# Nanobody mutations at the interface with a mannose-specific PTS component

The target is the PTS system mannose-specific EIIBCA component from Bacillota, possibly a single domain of it.

Target sequence: MNISSIMSKNIIFLGLSASSREEAVRTMADGMVQYGYVSDKEKYLAAVRERENEGTTGIGFGVAIPHGKSDGVKSPCLAYARLAAPVDWNSFDGKPVTSVFLIGVPEKNAGNDHLKILIAISKRLMHEDFRQKLAQAATPEEILEVIKSIDE

Starting nanobody (VHH) binder, numbered sequentially along the chain: QVQLQESGGGLVQPGGSLRLSCAASGFTFSNYNMGWFRQAPGKEREFVAASSQSGSSTNYADSVKGRFTISTDNAKNTVYLQMNSLNSGDTAVYYCAALVLSTDRGDPDAIRAYWGQGTQVTVSS

The predicted pose of the binder on its target:
């Protein structure tokens, strides 16, 4: 699976306004519905919430990777948001979140596609230079360029 | 399987110093963040300090900033917490934690937090 092939400019949100984790994820999921990645928003959001309840997806240093595998997802997708203001995510390092990667995977997807996506993104997000490139990107096109480096 | 073992706790007088160590093993993949948490009697576990693997990024709770320093020795797979200017409010069980990337399990979540058993730090007058 190619990570850059599951993200489109239409589900990249720079300056997303949200006052809570739930609001941020819901707003991003609205985009996934609008652009055809998600067919049953509430079923998908329930899967994301269920995963978050098992342990935070706030991995530290301002980053969260909420995710869900659901019959409400039509095709694998990766949305990105830079939040307008930091949001509490109960993160590993106690820091609020400003960068969110929302990942959706169909229930019938072969093998461990969501795991492959999570691994690839998480591996790069552990590196400060990658996080800085994301923070400095001014356009969705620039975000996509940074994401393309995951596939290399 | 990830294993974390803390050491270096003990009894110390106010104003004193301690250095905690956490030996880590069982990491299948190289990407992780390390942290220290603490739990005082009757209180919830609270964040103390976190570091990226390289040590290039660190975060501290406000209550310990300037007094505590987290550091890593990747050759020894060990993370440290240097605690200076200790006061009674620092009395707690201190836990080492790792946020670890793993693909070796049937776990649907490749990113998982692992915890040590804890080491007691007591600051007494």
């Amino acid at each position: 699976m190619n990570i850059s092939s599951i993200m489109s400019k239409n589900i990249i949100f720079l300056g997303l306004s949200a006052s809570s984790r739930e609001e941020a994820v819901r707003t991003m999921a609205d985009g996934m519905v609008q652009y055809g990645y998600v067919s049953d928003k509430e079923k998908y959001l329930a899967a994301v919430r269920e995963r978050e309840n098992e342990g935070t997806t706030g991995i530290g240093f301002g980053v969260a990777i909420p995710h869900g595998k659901s019959d409400g997802v039509k095709s694998p997708c990766l949305a990105y948001a830079r939040l307008a203001a930091p949001v509490d995510w109960n993160s590993f390092d106690g820091k609020p979140v400003t960068s969110v990667f929302l990942i959706g995977v169909p229930e019938k997807n072969a093998g461990n596609d969501h795991l492959k996506i999570l691994i690839a993104i998480s591996k790069r997000l552990m590196h400060e230079d990658f996080r800085q490139k994301l923070a400095q990107a001014a356009t969705p096109e620039e975000i996509l360029e940074v994401i393309k480096s995951i596939d290399e | 399987q990830v294993q974390l073992q803390e050491s270096g706790g003990g009894l110390v007088q106010p104003g004193g110093s301690l250095r905690l160590s956490c030996a880590a093993s069982g990491f299948t993949f190289s990407n992780y963040n390390m942290g220290w948490f603490r739990q005082a009697p009757g209180k919830e576990r609270e964040f103390v300090a976190a570091s990226s693997q390289s040590g290039s990024s660190t975060n501290y709770a406000d209550s310990v900033k300037g007094r505590f320093t987290i550091s890593t020795d990747n050759a020894k797979n060990t993370v440290y917490l240097q605690m200076n200017s200790l006061n009674s409010g620092d009395t707690a069980v201190y836990y080492c934690a790792a946020l670890v990337l793993s693909t070796d399990r049937g776990d649907p979540d490749a990113i998982r937090a692992y915890w040590g058993q804890g080491t007691q730090v007591t600051v007494s007058s």

All structures, and all verdicts on whether a mutation strengthens, weakens or preserves binding, are computed rather than measured.

## CDR1 and CDR2 around target Phe61 and Phe92

For Ser51Arg + Ser57Ala, the predicted outcome is looser binding than the reference, meaning the best design so far, here the starting nanobody. In the binder's CDR2, Ser51 only grazes target Phe61, while Ser57 rests against that ring and hydrogen-bonds to target Arg131. The mutant cannot be placed reliably on the target. Either the bulky new cation or the missing hydroxyl could be responsible, and neither mutation is kept.

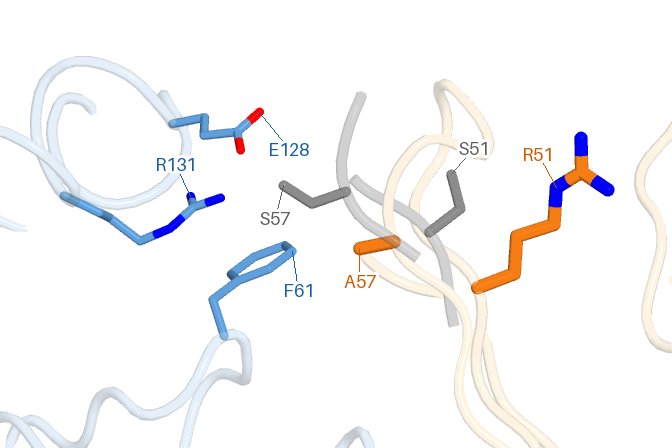
Binder Ser51Arg + Ser57Ala near target Phe61, Glu128 and Arg131, with old side chains in gray, new ones in orange and target residues in blue. These views use one predicted model apiece and draw its polar contacts as dashes; only those that persist from model to model count as bonds in the text.

Taken alone, Asn33Asp is predicted to bind far less tightly than the reference. Binder Asn33, in CDR1, hydrogen-bonds to the backbone of target Ile59 and lies against target Phe61 and Phe92. Aspartate has nearly the same shape, yet yields no dependable complex. It lacks the amide donor and would bring a charge between aromatic rings, which plausibly explains the loss.

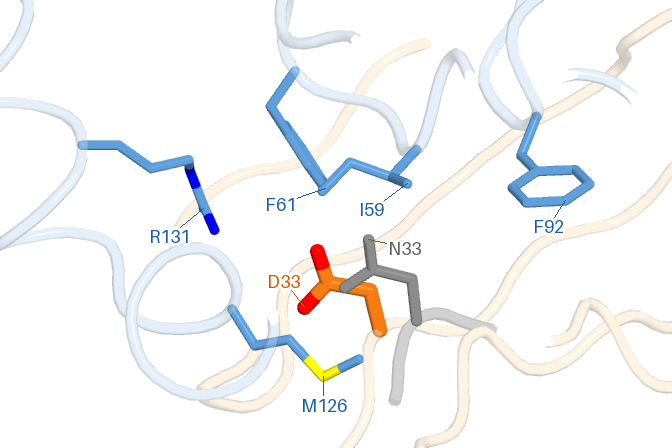
Binder Asn33Asp with target Ile59, Phe61 and Phe92.

Modelling Asn33Met + Ser57Gln suggests better binding to the target. Binder Met33 gives up the bond to target Ile59 but stays against Phe61 and Phe92 and reaches Asp93. Binder Gln57 preserves the serine's contacts with target Phe61 and Arg131. In CDR3, Asp109 gains a hydrogen bond to target His67, the Ile111 backbone bonds to target Arg51, and Leu101 leaves target Lys123. A flexible, nonpolar methionine may suit the aromatic patch, although its contribution cannot be separated from the glutamine's. Both mutations are carried forward in the new reference.

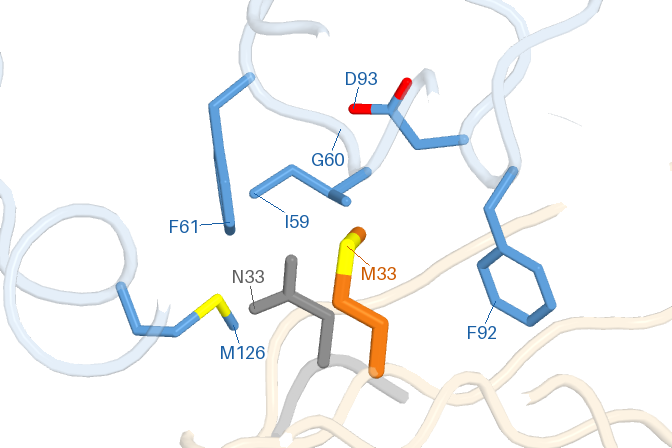
Binder Asn33Met with target Ile59, Phe61, Phe92 and Asp93.

With Asn31Asp, the binder is expected to bind about as tightly as the reference. Its CDR1 residue Asn31 only skims target Lys123 and Met126, and the aspartate settles against Met126 without forming a salt bridge to the lysine. This position seems peripheral enough to accept a charge. The mutation is not retained.

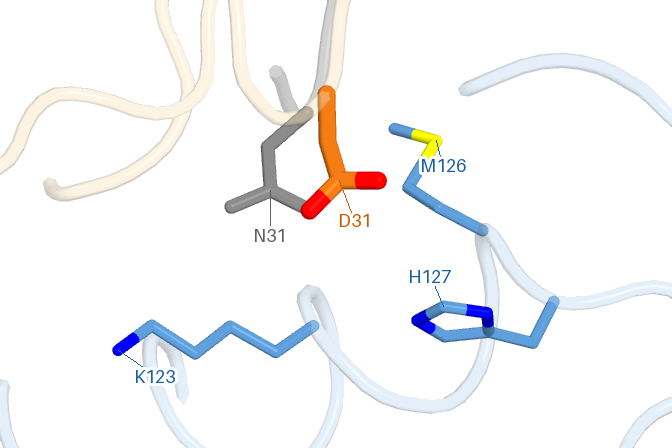
Binder Asn31Asp with target Lys123, Met126 and His127.

Following Gln57Asn + Ser102Thr, predicted binding stays roughly level with the reference. The shorter binder Asn57 still meets target Phe61 but no longer bonds to Arg131. In CDR3, Ser102 only brushes target Ile119 and Lys123, whereas threonine sits against Ile119. Binder Asn31 gains contact with target Lys123, binder Phe47 and Ala50 reach target Phe92, and binder Met33 loses target Asp93. Gains and losses may cancel, and the reference is unchanged.

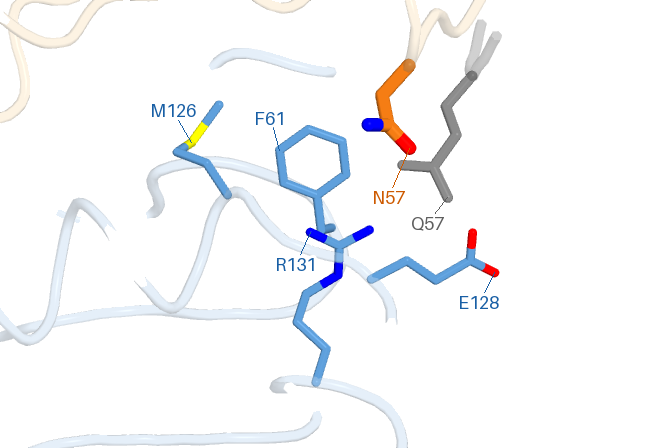
Binder Gln57Asn with target Phe61, Glu128 and Arg131.

Gly35Glu renders the binder much weaker in the prediction. Binder Gly35, in CDR1, makes only glancing contact with target Phe92, and the mutant has no well-defined binding mode. The absence of a side chain probably leaves room for the target's ring, room that glutamate would fill with both bulk and charge.

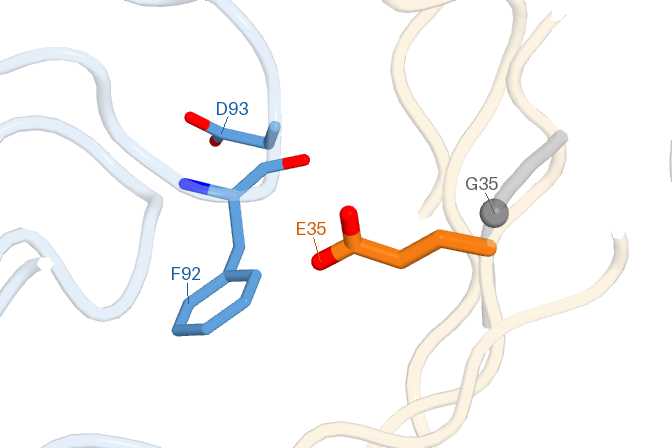
Binder Gly35Glu with target Phe92 and Asp93.

## The nonpolar surface spanning target Ile59, Phe92 and Met126

The computed outcome for Leu101Gln + Ser102Asn is a looser binder than the reference. Leu101, in CDR3, bridges target loop residue Ile59 and the helical Ser122 and Met126. Glutamine trades that packing for a hydrogen bond to the backbone of target Ile119, while binder Asn102 lacks even the serine's marginal contacts. Binder Ala110 and Ile111 pick up target Leu118 and Ser122, respectively, but the Ile111 backbone bond to target Arg51 disappears. The new contacts apparently do not repay the lost ones.

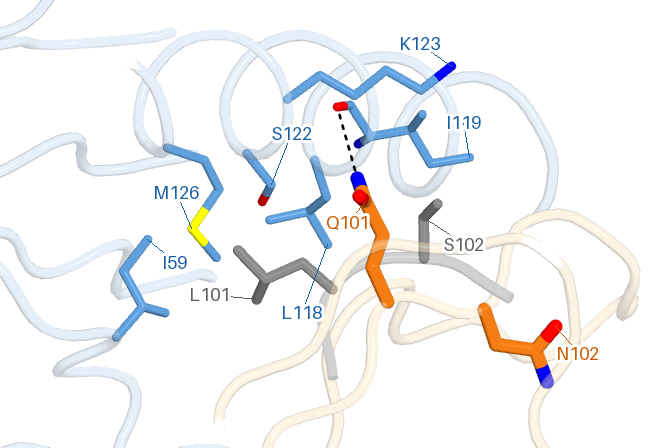
Binder Leu101Gln + Ser102Asn with target Ile59, Ile119, Ser122 and Met126.

On its own, Met33Lys is expected to bind far less tightly than the reference. Binder Met33 lies against target Phe61, Phe92 and Asp93, and no trustworthy arrangement emerges with lysine, despite its similar length and the nearby aspartate. Together with Asn33Asp, this suggests that the aromatic patch disfavors a charge of either sign.

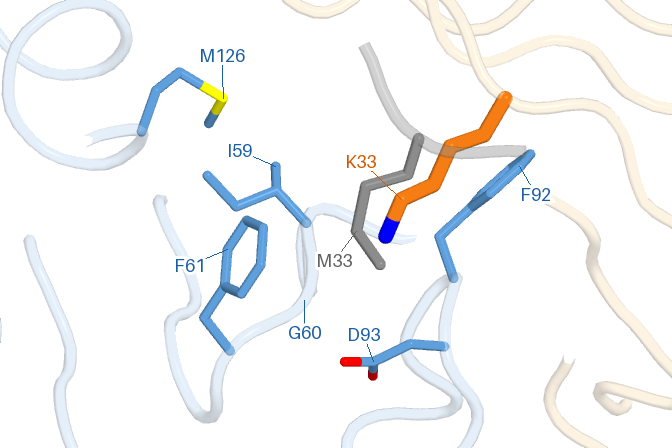
Binder Met33Lys with target Phe61, Phe92 and Asp93.

Calculations on Ala97Lys + Leu101Tyr suggest much poorer binding. Both CDR3 positions still touch the target: Lys97 meets target Phe92 as alanine does, and Tyr101 keeps target Ser122 and Met126, though not Ile59. Binder Ala110 gains target Leu118, but binder Met33, Phe37 and Ile111 lose target Asp93, Phe92 and Ile59, respectively. One or both of the larger side chains may be wedging neighboring surfaces apart.

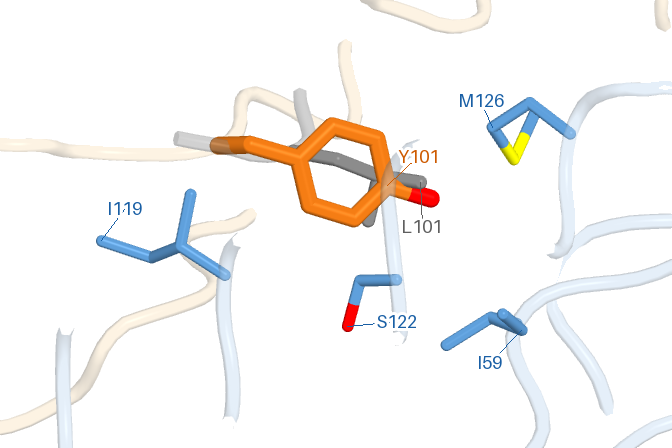
Binder Leu101Tyr with target Ile59, Ser122 and Met126.

With Ala97Lys + Leu101Lys, the nanobody is expected to bind far less tightly. Binder Ala97 normally abuts target Phe92, and binder Leu101 covers target Ile59, Ser122 and Met126. The mutant's position on the target is too uncertain to assign contacts. Burying lysines against these largely nonpolar surfaces is probably costly. Ala97Lys is common to this mutant and the previous one, which makes it suspect without isolating its effect.

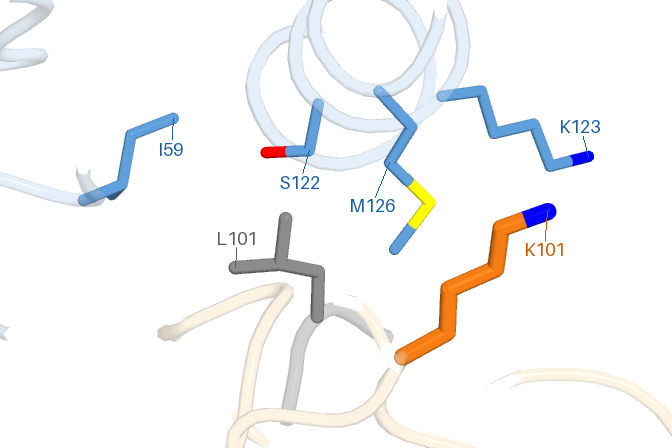
Binder Leu101Lys with target Ile59, Ser122, Lys123 and Met126.

Following Ile111Thr, the binder is predicted to hold the target less tightly. Ile111, in CDR3, contacts target Ile59 and Ile65 and bonds through its backbone to target Arg51. Threonine keeps that bond and adds a side-chain hydrogen bond to Arg51, but loses Ile59 while retaining Ile65. Binder Met33 also gains target Met126. Nonpolar reach at position 111 appears to be worth more than the added polar interaction.

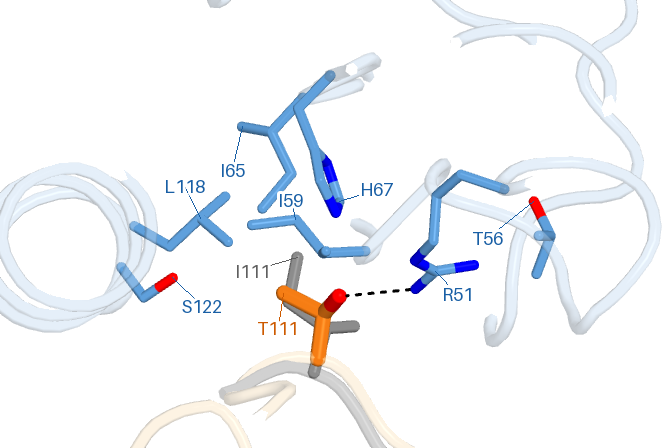
Binder Ile111Thr with target Arg51, Ile59 and Ile65.

## CDR2 and the target's Asp93 loop

For Asn59Asp + Gly106Ser, the modelled outcome is much looser binding than the reference. Binder Asn59, in CDR2, hydrogen-bonds to the backbone of target Asp93 and leans on target Lys95, while Gly106 in CDR3 scarcely reaches target Leu115. No convincing complex results. Aspartate would lose the amide donor and could repel Asp93, and serine might restrict the CDR3 backbone, so the cause remains unassigned.

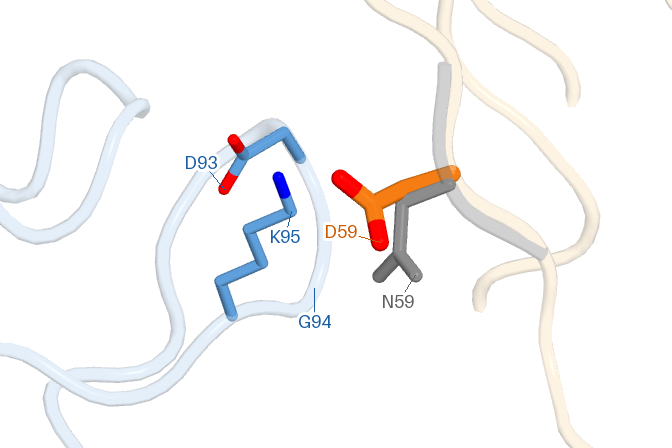
Binder Asn59Asp, laid onto the reference pose, with target Asp93, Gly94 and Lys95.

Taken alone, Asn59Ile is predicted to bind far less tightly than the reference. Isoleucine cannot reproduce the binder asparagine's hydrogen bond to the target Asp93 backbone, and its branched shape may fit poorly beside target Lys95. This mutant also lacks a reliable placement. The single substitution shows that position 59 matters in the model, probably because this polar loop suits a neutral amide.

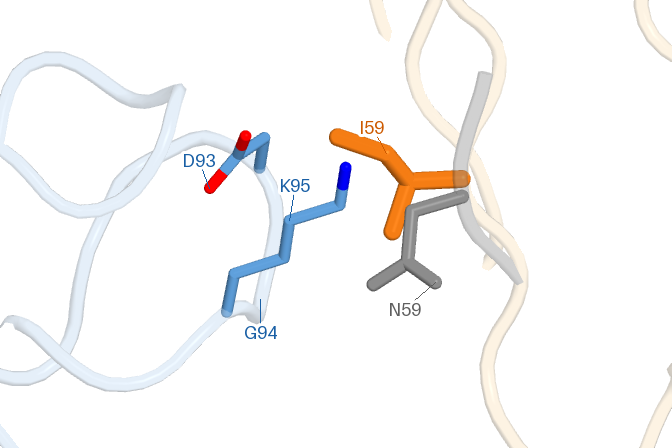
Binder Asn59Ile, laid onto the reference pose, with target Asp93, Gly94 and Lys95.

## CDR3 and the target's helical face

Modelling Thr58Arg + Leu101Phe suggests that this mutant may well bind less tightly than the reference. Binder position 58, in CDR2, makes no lasting target contact with either side chain, and binder Phe101 meets target Ile59, Ser122 and Met126 just as leucine does. The losses lie elsewhere: binder Met33 leaves target Asp93, binder Asn59 leaves target Lys95, and binder Asp109 no longer bonds to target His67. The larger ring may shift the interface, but an indirect effect of arginine is also possible.

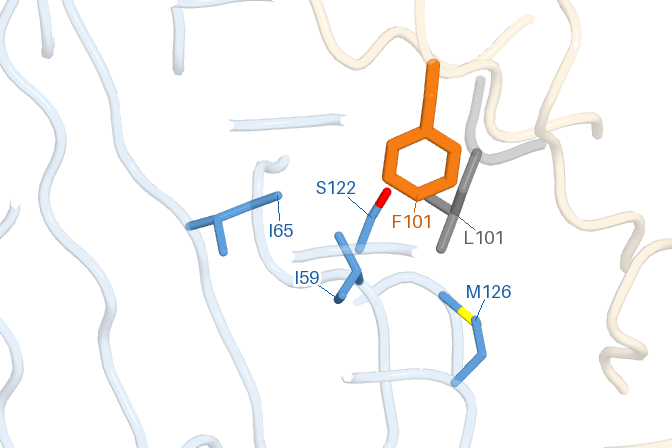
Binder Leu101Phe with target Ile59, Ser122 and Met126.

Calculations on Ile111Trp suggest better binding to the target. Binder Trp111 retains target Ile59 and Ile65 and extends to Thr57, His67, Leu115, Leu118 and Ser122. It also hydrogen-bonds to target Ser122 and the Leu118 backbone. Binder Met33 gains target Met126 while losing Asp93, and binder Asp107 reaches target Leu115. Target Arg51 loses its bond to the binder backbone, along with its packing and salt bridge with binder Asp109. The indole seems to fill a pocket between loop, strand and helix well enough to outweigh these losses. Ile111Trp joins Asn33Met + Ser57Gln in the reference.

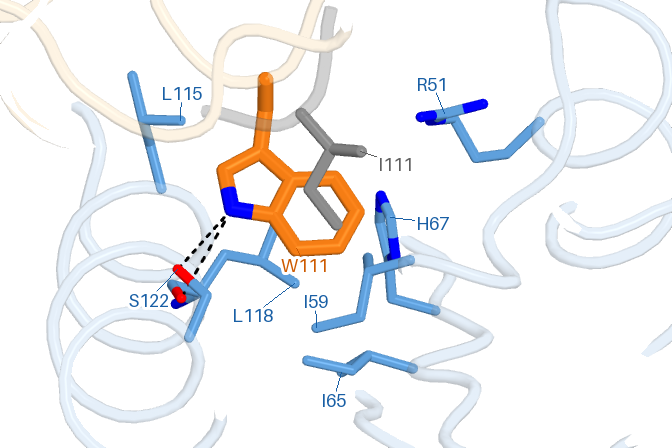
Binder Ile111Trp with target Ile59, Ile65, His67, Leu115, Leu118 and Ser122.

With Thr103Asp, the binder is expected to bind far less tightly than this new reference. Neither side chain at this CDR3 position touches the target consistently. Binder Asp107 and Ala110 lose target Leu115 and Ile119, respectively, and binder Asn59 shifts its hydrogen bond from the backbone of target Asp93 to the side chain, packing there too. An altered CDR3 conformation is conceivable, but the contacts do not explain so large a drop.

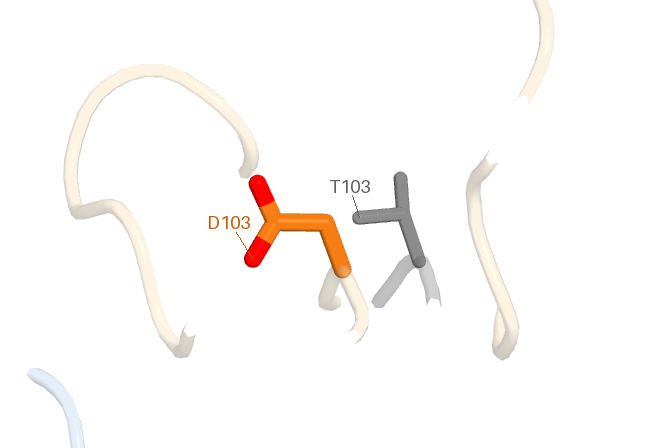
Binder Thr103Asp, with no target residue close enough to be drawn.

Following Gln57Asn + Leu101Ile, predicted binding falls far below the reference. Binder Gln57 engages target Phe61 and Arg131, and binder Leu101 engages target Ile59, Ser122 and Met126, but the mutant settles into no credible arrangement. Because Gln57Asn is tolerated alongside Ser102Thr, suspicion falls on isoleucine, which branches closer to the backbone than leucine. The partner mutation and the background both differ, however, so this inference is tentative.

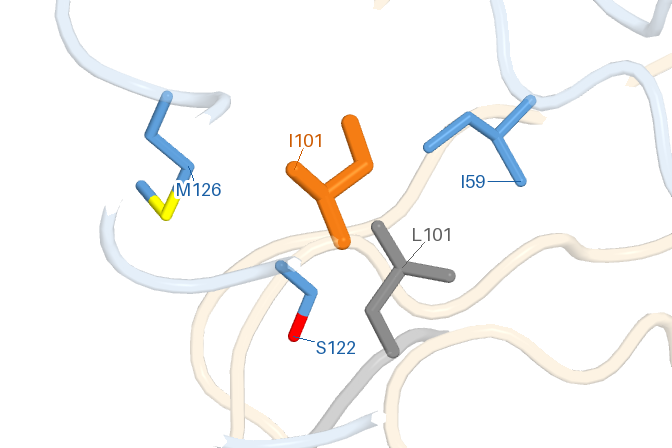
Binder Leu101Ile with target Ile59, Ser122 and Met126.

Ser102Thr is predicted to render the nanobody a weaker binder. In this reference, binder Ser102 already rests against target Ile119, and threonine finds no new partner. Meanwhile, binder Trp111 loses its packing against target Ser122, and binder Met33 loses target Met126. The extra methyl group, tolerated earlier with Gln57Asn, may be harder to accommodate once tryptophan is present. The mutation is not kept.

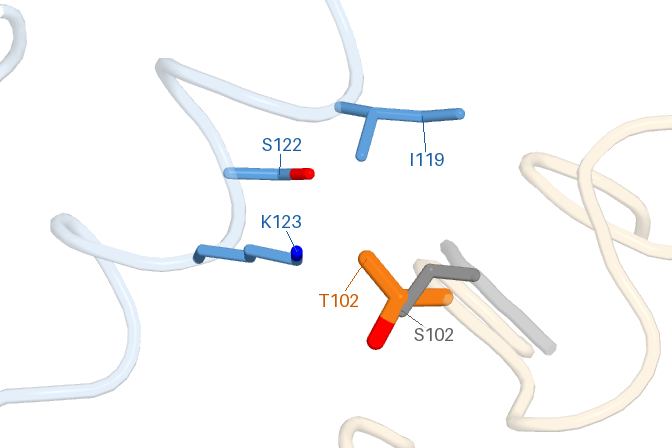
Binder Ser102Thr with target Ile119, Ser122 and Lys123.

## The interface as a whole

The best design overall is Asn33Met + Ser57Gln + Ile111Trp. It is predicted to bind far better than the starting nanobody, with moderate confidence in the modelled interface.

Final binder sequence: QVQLQESGGGLVQPGGSLRLSCAASGFTFSNYMMGWFRQAPGKEREFVAASSQSGSQTNYADSVKGRFTISTDNAKNTVYLQMNSLNSGDTAVYYCAALVLSTDRGDPDAWRAYWGQGTQVTVSS

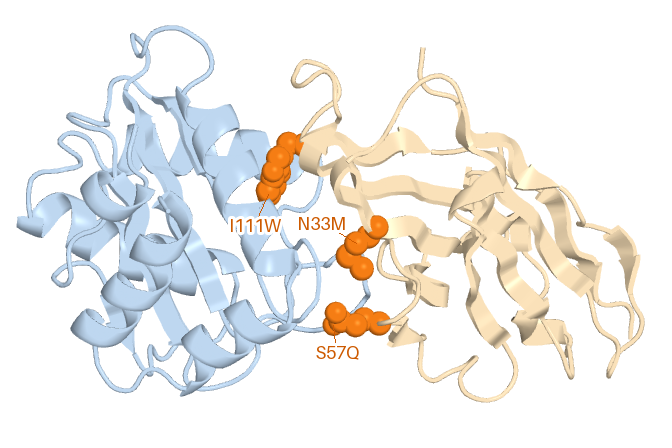
The whole final complex, with the target in pale blue, the binder in pale orange and the side chains from Asn33Met + Ser57Gln + Ile111Trp as orange spheres.

The predictions favor a binder that covers the target's nonpolar surfaces with uncharged side chains of matching shape. Binder position 111 does best with a large aromatic residue that can also donate a hydrogen bond, tryptophan, in the pocket around target Ile59, Ile65, Leu118 and Ser122. Methionine at binder position 33 suits target Phe61 and Phe92, at least when paired with glutamine at 57, which reaches target Phe61 and Arg131. Leucine remains the choice at binder position 101, although every replacement there comes with a second mutation.

Around target Phe92, the favored design keeps binder Phe37 and Leu99 for packing, with small residues at 35 and 97. Along the adjoining polar stretch, it keeps binder Phe47 and Ala50 against target Asp93 and a neutral amide, Asn59, bonded to that residue's backbone.

The predictions argue against charge at binder position 33, glutamate at 35, isoleucine at 59 and a smaller polar residue at 111, and less directly against lysine at 97 and aspartate at 59. They also favor leaving binder Ser102 and Thr103 intact, since a CDR3 residue can matter even with little or no target contact, and they disfavor giving up nonpolar packing merely to add a hydrogen bond.